# Substitutions in a nanobody against a YheC/YheD family protein

The starting design was a 122-residue nanobody (VHH), set against a YheC/YheD family protein from Paenibacillaceae through its three binding loops, CDR1 to CDR3. All structures and binding outcomes described here were predicted by computation, not measured.

Target sequence: MNQPRVSISARRRQRRSNKMLKTSILTGNSFIRAHIPTTRLMTQASLLRMLNLYGMVYIKPKHGSLGRGVIRISKQGTHYTSHAGFRKTTYTSFRALYAAILRRTKRESYIVQRGIRSLRYEGNVYDFRVVVQRSPRGNFEVTGIAARISQDGRVVSNGGGGGAVGGVSDLLTPHQRRIAIPRITKLSLAVMRQVRKYWPSLNEIGLDIALDYDLKPWILEYNTRPDHRMFVLLDERQILARIVHYGARYGRRYRLSLHRR

Starting nanobody: EVQLVESGGGVVQPGGSLRLSCAASGFSVSIFTLYWYRQAAGIERELIASIRPAGRTKYADSVKGRFTISRDNSENTMYLQMNSLRAEDTGLYYCVKQPPYDSATVGDILVWGQGTLVTVSS

The two are predicted to dock like this:
């Protein structure tokens, strides 16, 4: 049965802007839903409730990309701390925090999402870009995994201002990989199957997946037109070659060059 | 602001040794991949060594077994130990920092040092 079709213009806006819609597509599968950090439309009540329940949250523009406007908020006792880019501000009350948030976000709609206690390297949180592609046989496979390592004070994952690229074997022990990689793979393939119910012609996705201290994978975001240039930076030739080979079989050519000096 | 300053170049006899240093500021050497490139006169720059987070290293075949890349996180400094030097090792040596993964302009955002000259001659 074919999925309802969305115009090219509407699909572009949905891909670029509506995090709640992208999340709702995934929640139709109960296994995937258990790996999605709780997400709500931001109001004074929902932000306070989620801070009380989880201790740390991220707020983000409802429509946006590239980490624009992402703020991490944490609660320590009766105090609240916001992190926006490199700026840290502490508030002695929730009212003071929320007033500052209103001024910073202006009238733009925001979401609030549960913060995940992600694994750290040298004190910096990291997550993973996971690539799922249609294989030459027509099935879907995880073709690449690379770590994204934050800098001190930066908002985690796809936050603007840049981060470092690391290999899985650089950051996870063999024991951790034996546990985590099968979990990431199972989850990522389930996500691809679910997303394809809404976009049946999709050949690839990029997922941003955090691992918590129990090695549970959490979906932070997915992209239907992933940028694979971080695999050039990773410089693991077999991984990049596989990504490029699979893409070529469904007609994708990637702009991957790092400019030589 | 990100800066890389190479030092330790000089004139050395074939078979000799040199240790190059790359002092870094504006970022932590522990979390980014760092590189050594070299450039002989009239030739394109050659990637000769890299070191990734958690210390994994790679070498060009031309230097493997003779050169060792390392870093000292407490000094925020990268090193290149060069042993059994040959005349073809003569050139400018650059340290280079991996760009951020989300850069809008991938190809031109590598951060380069000024270079340090190594001359291998009898």
């Amino acid at each position: 049965m074919n999925q309802p079709r969305v115009s090219i213009s509407a699909r572009r806006r949905q891909r670029r802007s509506n995090k709640m819609l992208k999340t709702s597509i995934l929640t139709g599968n109960s296994f995937i839903r258990a790996h999605i950090p709780t997400t709500r439309l931001m109001t004074q009540a929902s932000l306070l409730r989620m801070l009380n329940l989880y201790g740390m949250v991220y707020i983000k523009p409802k429509h946006g990309s590239l980490g624009r406007g992402v703020i991490r908020i944490s609660k320590q006792g009766t105090h609240y701390t916001s992190h926006a880019g490199f700026r840290k501000t502490t508030y002695t009350s929730f009212r003071a925090l929320y007033a500052a948030i209103l001024r910073r976000t202006k009238r733009e709609s925001y979401i609030v999402q549960r913060g995940i206690r992600s694994l750290r390297y040298e004190g910096n949180v990291y997550d993973f870009r996971v690539v799922v592609q249609r294989s030459p046989r027509g099935n879907f496979e995880v073709t690449g995994i690379a770590a994204r390592i934050s800098q001190d004070g930066r908002v985690v994952s796809n936050g603007g201002g840049g981060g470092a690229v690391g290999g899985v074997s650089d950051l996870l022990t063999p024991h951790q990989r034996r546990i985590a990689i099968p979990r990431i793979t199972k989850l990522s393939l389930a996500v691809m199957r679910q997303v394809r119910k809404y976009w049946p012609s999709l050949n690839e996705i990029g997922l941003d997946i955090a691992l918590d201290y129990d090695l549970k994978p959490w979906i932070l975001e997915y992209n239907t037109r992933p940028d694979h240039r971080m695999f050039v930076l990773l410089d693991e030739r077999q991984i990049l070659a596989r990504i490029v080979h699979y893409g070529a079989r469904y007609g994708r050519r990637y702009r991957l060059s790092l400019h030589r000096r | 602001e990100v800066q890389l300053v190479e030092s330790g170049g000089g004139v050395v006899q074939p078979g000799g040794s040199l240790r190059l240093s790359c002092a870094a500021s504006g970022f932590s050497v522990s979390i980014f991949t760092l590189y050594w490139y070299r450039q002989a006169a009239g030739i394109e720059r050659e990637l000769i060594a890299s070191i990734r987070p958690a210390g994994r290293t790679k070498y060009a075949d031309s230097v493997k077994g003779r050169f060792t890349i390392s870093r000292d996180n407490s000094e925020n400094t990268m090193y290149l130990q060069m042993n059994s030097l040959r005349a073809e090792d003569t050139g400018l040596y650059y340290c280079v920092k991996q760009p951020p993964y989300d850069s809008a302009t991938v190809g031109d955002i590598l951060v380069w040092g000024q270079g340090t000259l190594v001359t291998v001659s009898s």

Residues are numbered sequentially along each chain, not by an antibody scheme. CDR1 laid I31 and F32 against a target patch including Y121, I149, Q151 and A164. CDR2 presented the basic R52, R56 and K58 to the target's acidic D170, D235 and E236. In CDR3, Y101 paired its backbone with that of target G163, while Q98 and P99 rested on L233 in a target helix.

## F32V and R52G

Binder F32 lay against target Q151, G163 and A164, and R52 formed salt bridges with target D170 and E236. Modelled with the target, the F32V/R52G variant was seemingly a much weaker binder. It could not be placed reliably, so no new contacts explain the result, though shrinking both side chains may have left gaps.

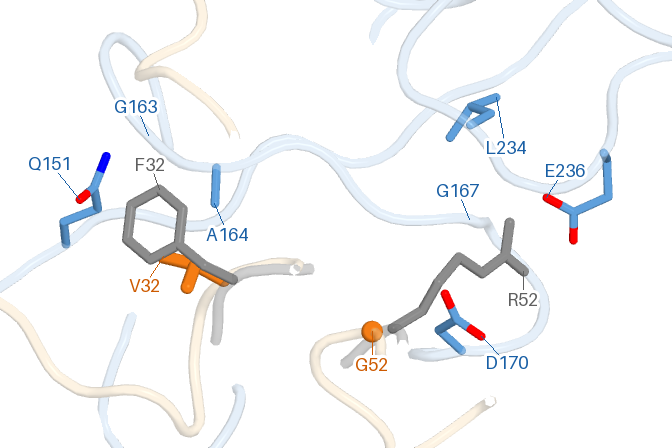
R52G and F32V near target Q151, A164, D170 and E236, with old side chains gray, new ones orange and target residues blue. In every panel, a dashed line is a polar contact in that particular model; the description keeps to bonds found in a majority of the models.

## F32M and A54R

F32M replaced the same aromatic ring, while A54R enlarged a residue that touched target D170 and hydrogen-bonded through its backbone to target Y121. For predicted binding, the pair was very harmful. Again no dependable structure emerged. Methionine may have been a poor substitute for a flat ring, or arginine too bulky at position 54.

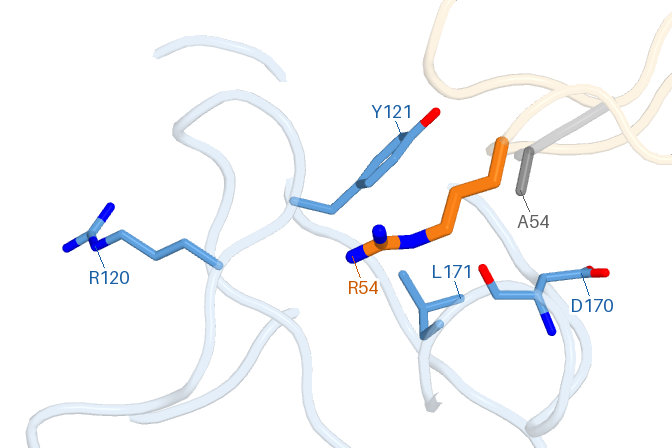
A54R beside target R120, Y121, D170 and L171.

## P53R and Y101D

Binder P53 rested on target Y121 and I149, and Y101 spanned target R148, G163, A164, V165 and M230. The computed effect of these substitutions on binding was strongly unfavorable. R53 kept proline's partners and added a salt bridge to target D170. D101 kept the backbone pairing but lost target A164, V165 and M230, suggesting that new polar bonds could not replace the ring's packing.

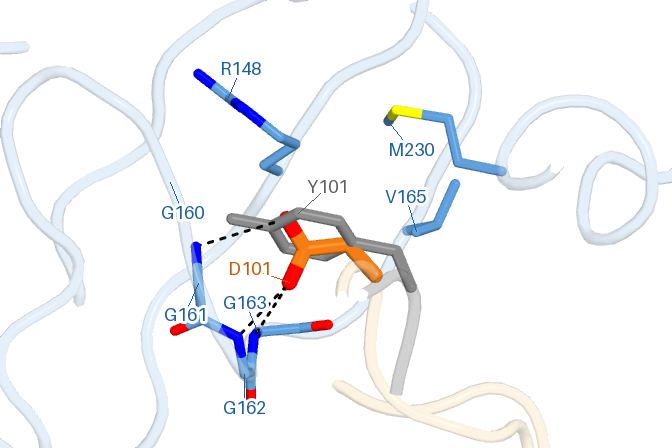
Y101D among target R148, G163, V165 and M230.

## G107E and I109N

In CDR3, G107 only grazed target L258 and H259, and I109 had no consistent partner. With these substitutions, predicted binding moved upward, and the variant became the parent sequence. E107 lay against target H259 and hydrogen-bonded to it, while N109 still made no lasting contact. Giving position 107 a side chain probably helped, although neither change was tested alone.

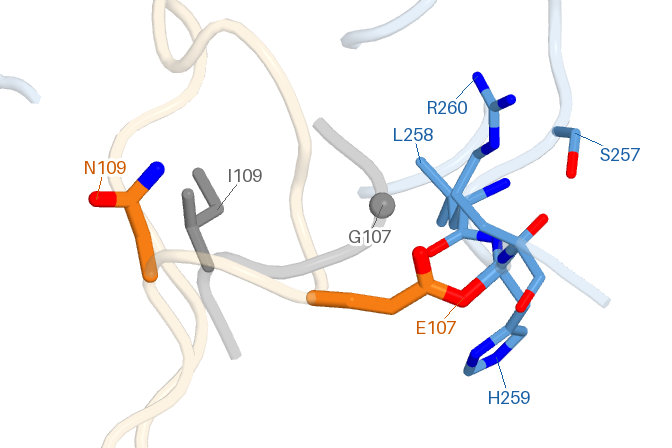
G107E and I109N, with target S257 through R260.

## A54Y and P100T

Binder A54 sat against target Y121 and D170, and P100 touched target G162. The predicted outcome for engagement of the target was a large loss. Y54 kept the same partners and T100 shifted to target G163, while binder Q98 lost its packing against target L233. These modest changes do not readily explain the size of the loss; crowding at 54 or a looser CDR3 without proline could have contributed.

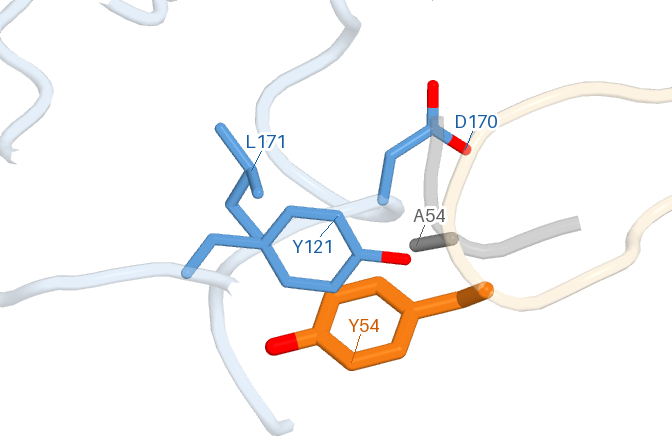
A54Y next to target Y121, D170 and L171.

## A104W and T105D

The backbone of binder A104 hydrogen-bonded to target R229, and T105 brushed target L258. In the modelled complex, this variant seemed to bind about as well as the parent sequence, which was retained. Both new residues only skimmed target R229, suggesting that their side chains lay largely outside the interface.

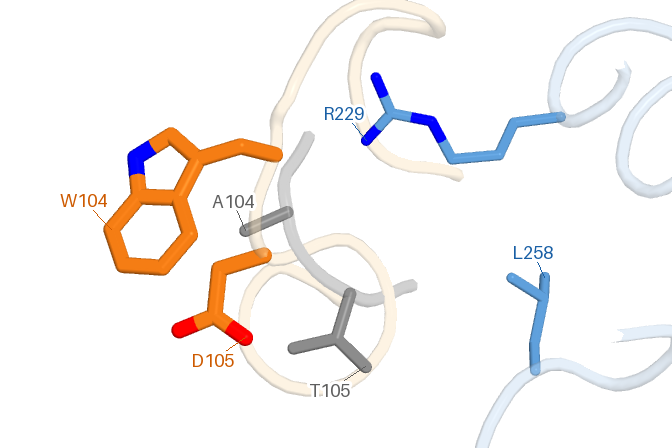
A104W and T105D, with target R229 and L258.

## R52L and R56I

Both CDR2 arginines formed salt bridges with target D170 and E236 in the parent sequence. For expected binding, replacing them was very harmful. No trustworthy placement was found. Removing both positive charges plausibly left the acidic patch facing hydrophobic side chains that could not complement it.

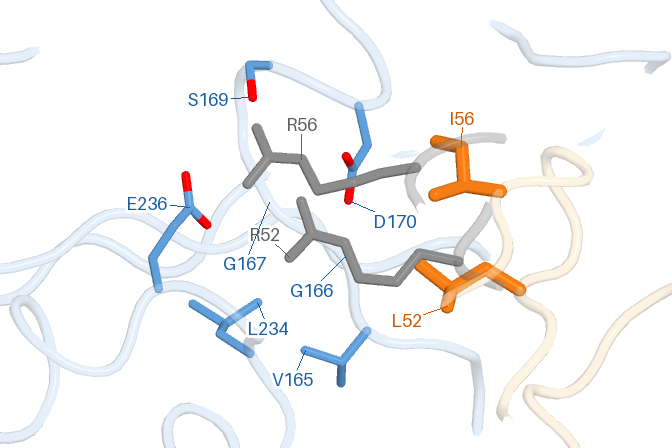
R52L and R56I near target S169, D170, L234 and E236.

## S30G and R52E

Binder S30 touched target E122 and made a backbone hydrogen bond to target Y121, while R52 faced the acidic patch. The predicted effect on binding was strongly unfavorable, and the complex was too uncertain for its contacts to be read. Glutamate may have been repelled by target D170 and E236, and glycine may have loosened CDR1.

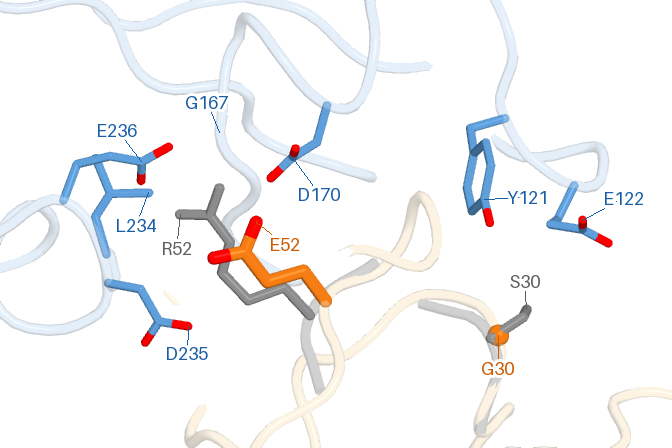
R52E and S30G, with target Y121, E122, D170 and E236.

## Q98L and Y101D

Binder Q98 hydrogen-bonded to the backbone of target L233, and Y101 covered target R148 and G163 through V165. Predicted binding moved sharply downward, with no reliable structure to inspect. Y101D had now appeared in two large losses, which pointed toward a need for the ring, though each time another substitution accompanied it.

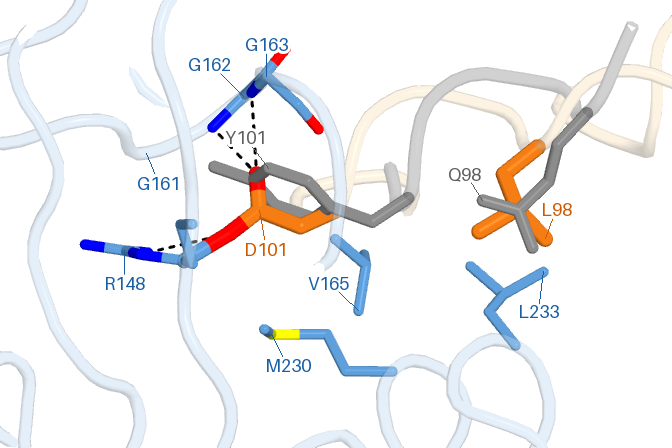
Y101D and Q98L among target R148, G163, V165 and L233.

## F32W and D102N

Binder F32 still met target Q151, G163 and A164, while D102 hydrogen-bonded to the backbone of target G161 and G162. The computed outcome for target engagement was an improvement, and both substitutions entered the parent sequence. W32 lay on target G163 and A164, whereas N102 gave up those bonds and only brushed G163. The contacts do not show why this helped, but a broad ring may suit the exposed surface of such small residues.

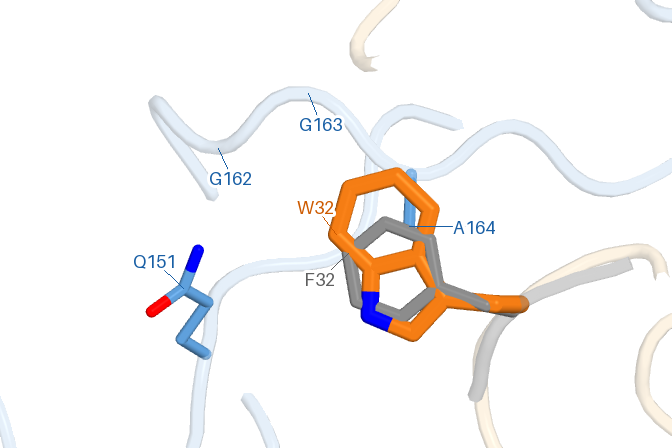
F32W against target Q151, G162, G163 and A164.

## R52N and L110T

Binder R52 retained its salt bridges to target D170 and E236, and L110 lightly touched target H259. As modelled, this variant was seemingly a weaker binder. N52 hydrogen-bonded to target D170, and T110 had no stable partner. Binder I31, P53 and A54 also lost packing around target Y121 and I149, so a shift in seating may have mattered more than the lost charge.

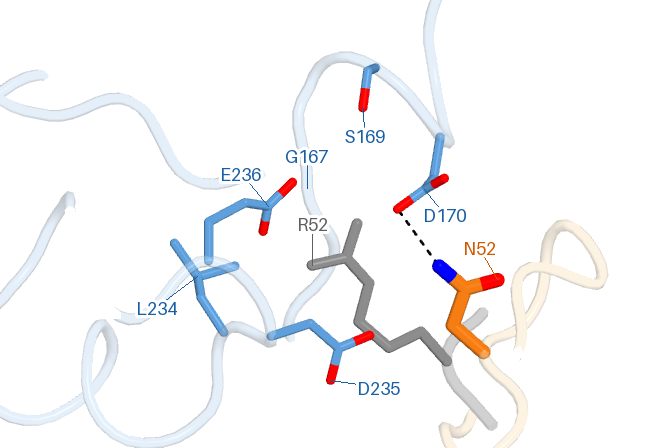
R52N near target D170, L234, D235 and E236.

## R52H and V106L

Besides its salt bridges, binder R52 hydrogen-bonded to the backbone of target L234, while V106 touched target L258. For predicted binding, this pair was beneficial, and it was carried into the parent sequence. H52 made only glancing contacts, but L106 reached target R229, L233 and L258. Binder R56 gained hydrogen bonds to the backbone of target L234 and D235. Leucine's longer reach and R56's adjustment probably compensated for the missing arginine, although histidine's own contribution remained unknown.

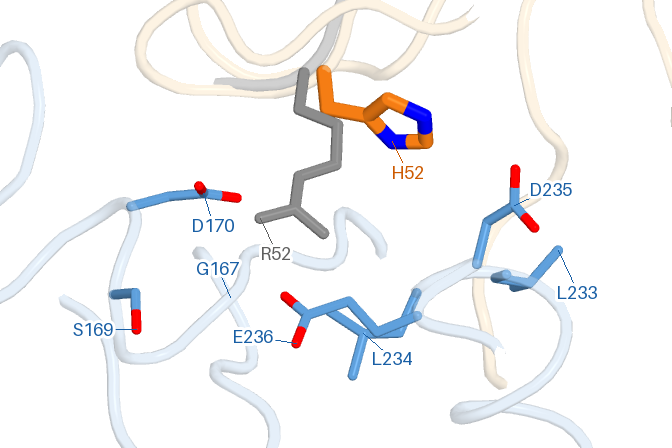
R52H near target D170 and L233 through E236.

## I31L and R56M

Binder I31 nestled among target Y121, N124, I149 and A164, and R56 held salt bridges to target D170 and E236. The computed effect on binding was strongly unfavorable. L31 exchanged target I149 and A164 for D152, and M56 scarcely reached target S169 and D170. With R52 already gone, losing R56 was probably costly, though leucine's different branching may also have fitted poorly.

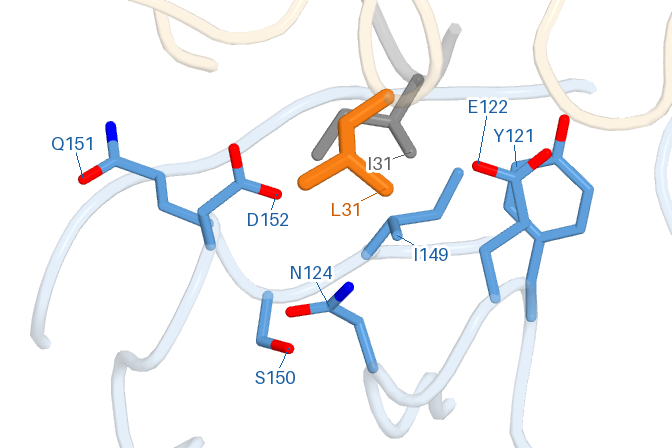
I31L among target Y121, N124, I149 and D152.

## S103T and L106V

Binder S103 made a backbone hydrogen bond to target R229, and L106 spanned target R229, L233 and L258. Predicted binding moved steeply downward. T103 instead met target L66 and D227, while V106 only grazed target R229 and H259. The shorter side chain likely surrendered useful packing, but earlier parent sequences had tolerated valine, so threonine may also have displaced the loop.

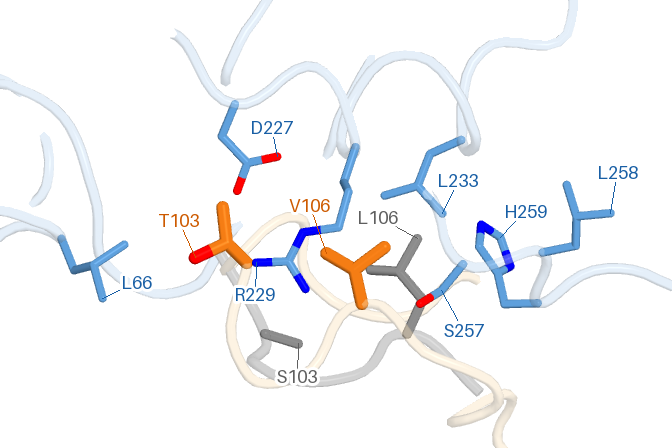
L106V and S103T, with target L66, D227, R229, L233 and L258.

## The best design

The R52H/V106L variant was best overall, with far better predicted binding than the start. It carried F32W, R52H, D102N, V106L, G107E and I109N. Its interface was confidently modelled and included framework residues Y37 and E44 against target H259 and R261, respectively.

Final nanobody: EVQLVESGGGVVQPGGSLRLSCAASGFSVSIWTLYWYRQAAGIERELIASIHPAGRTKYADSVKGRFTISRDNSENTMYLQMNSLRAEDTGLYYCVKQPPYNSATLEDNLVWGQGTLVTVSS

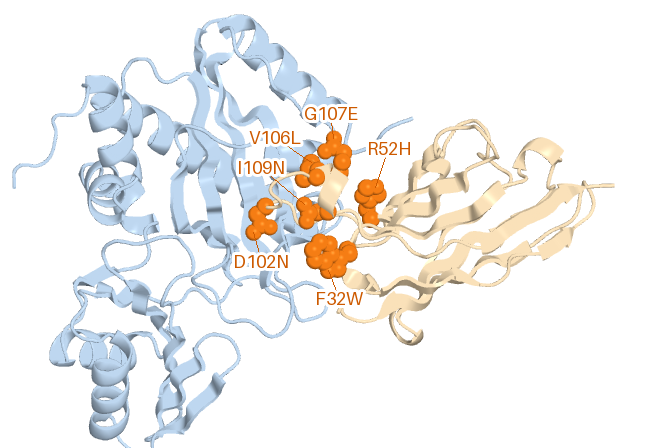
The final complex, with the target pale blue, the binder pale orange and side chains that differ from the start as orange spheres.

## What this target wants from a binder

Because substitutions came in pairs, preferences at single positions are inferences. The predictions favored aromatic side chains at binder positions 32 and 101, around target G163, and the hydrophobic I31 and P53 against target Y121 and I149. They favored positive charge from R56 and K58 opposite target D170, D235 and E236. In CDR3, they favored leucine at 106 to reach target L233 and L258, and glutamate at 107 to hydrogen-bond with the target's S257 to H259 loop.

Binder positions 104 and 105 tolerated change, and position 52 accepted histidine when R56 and L106 were present. The predictions disfavored variants that removed either aromatic ring, put a hydrophobic residue at 56 or an acid at 52, enlarged A54, or replaced the prolines at 53 or 100.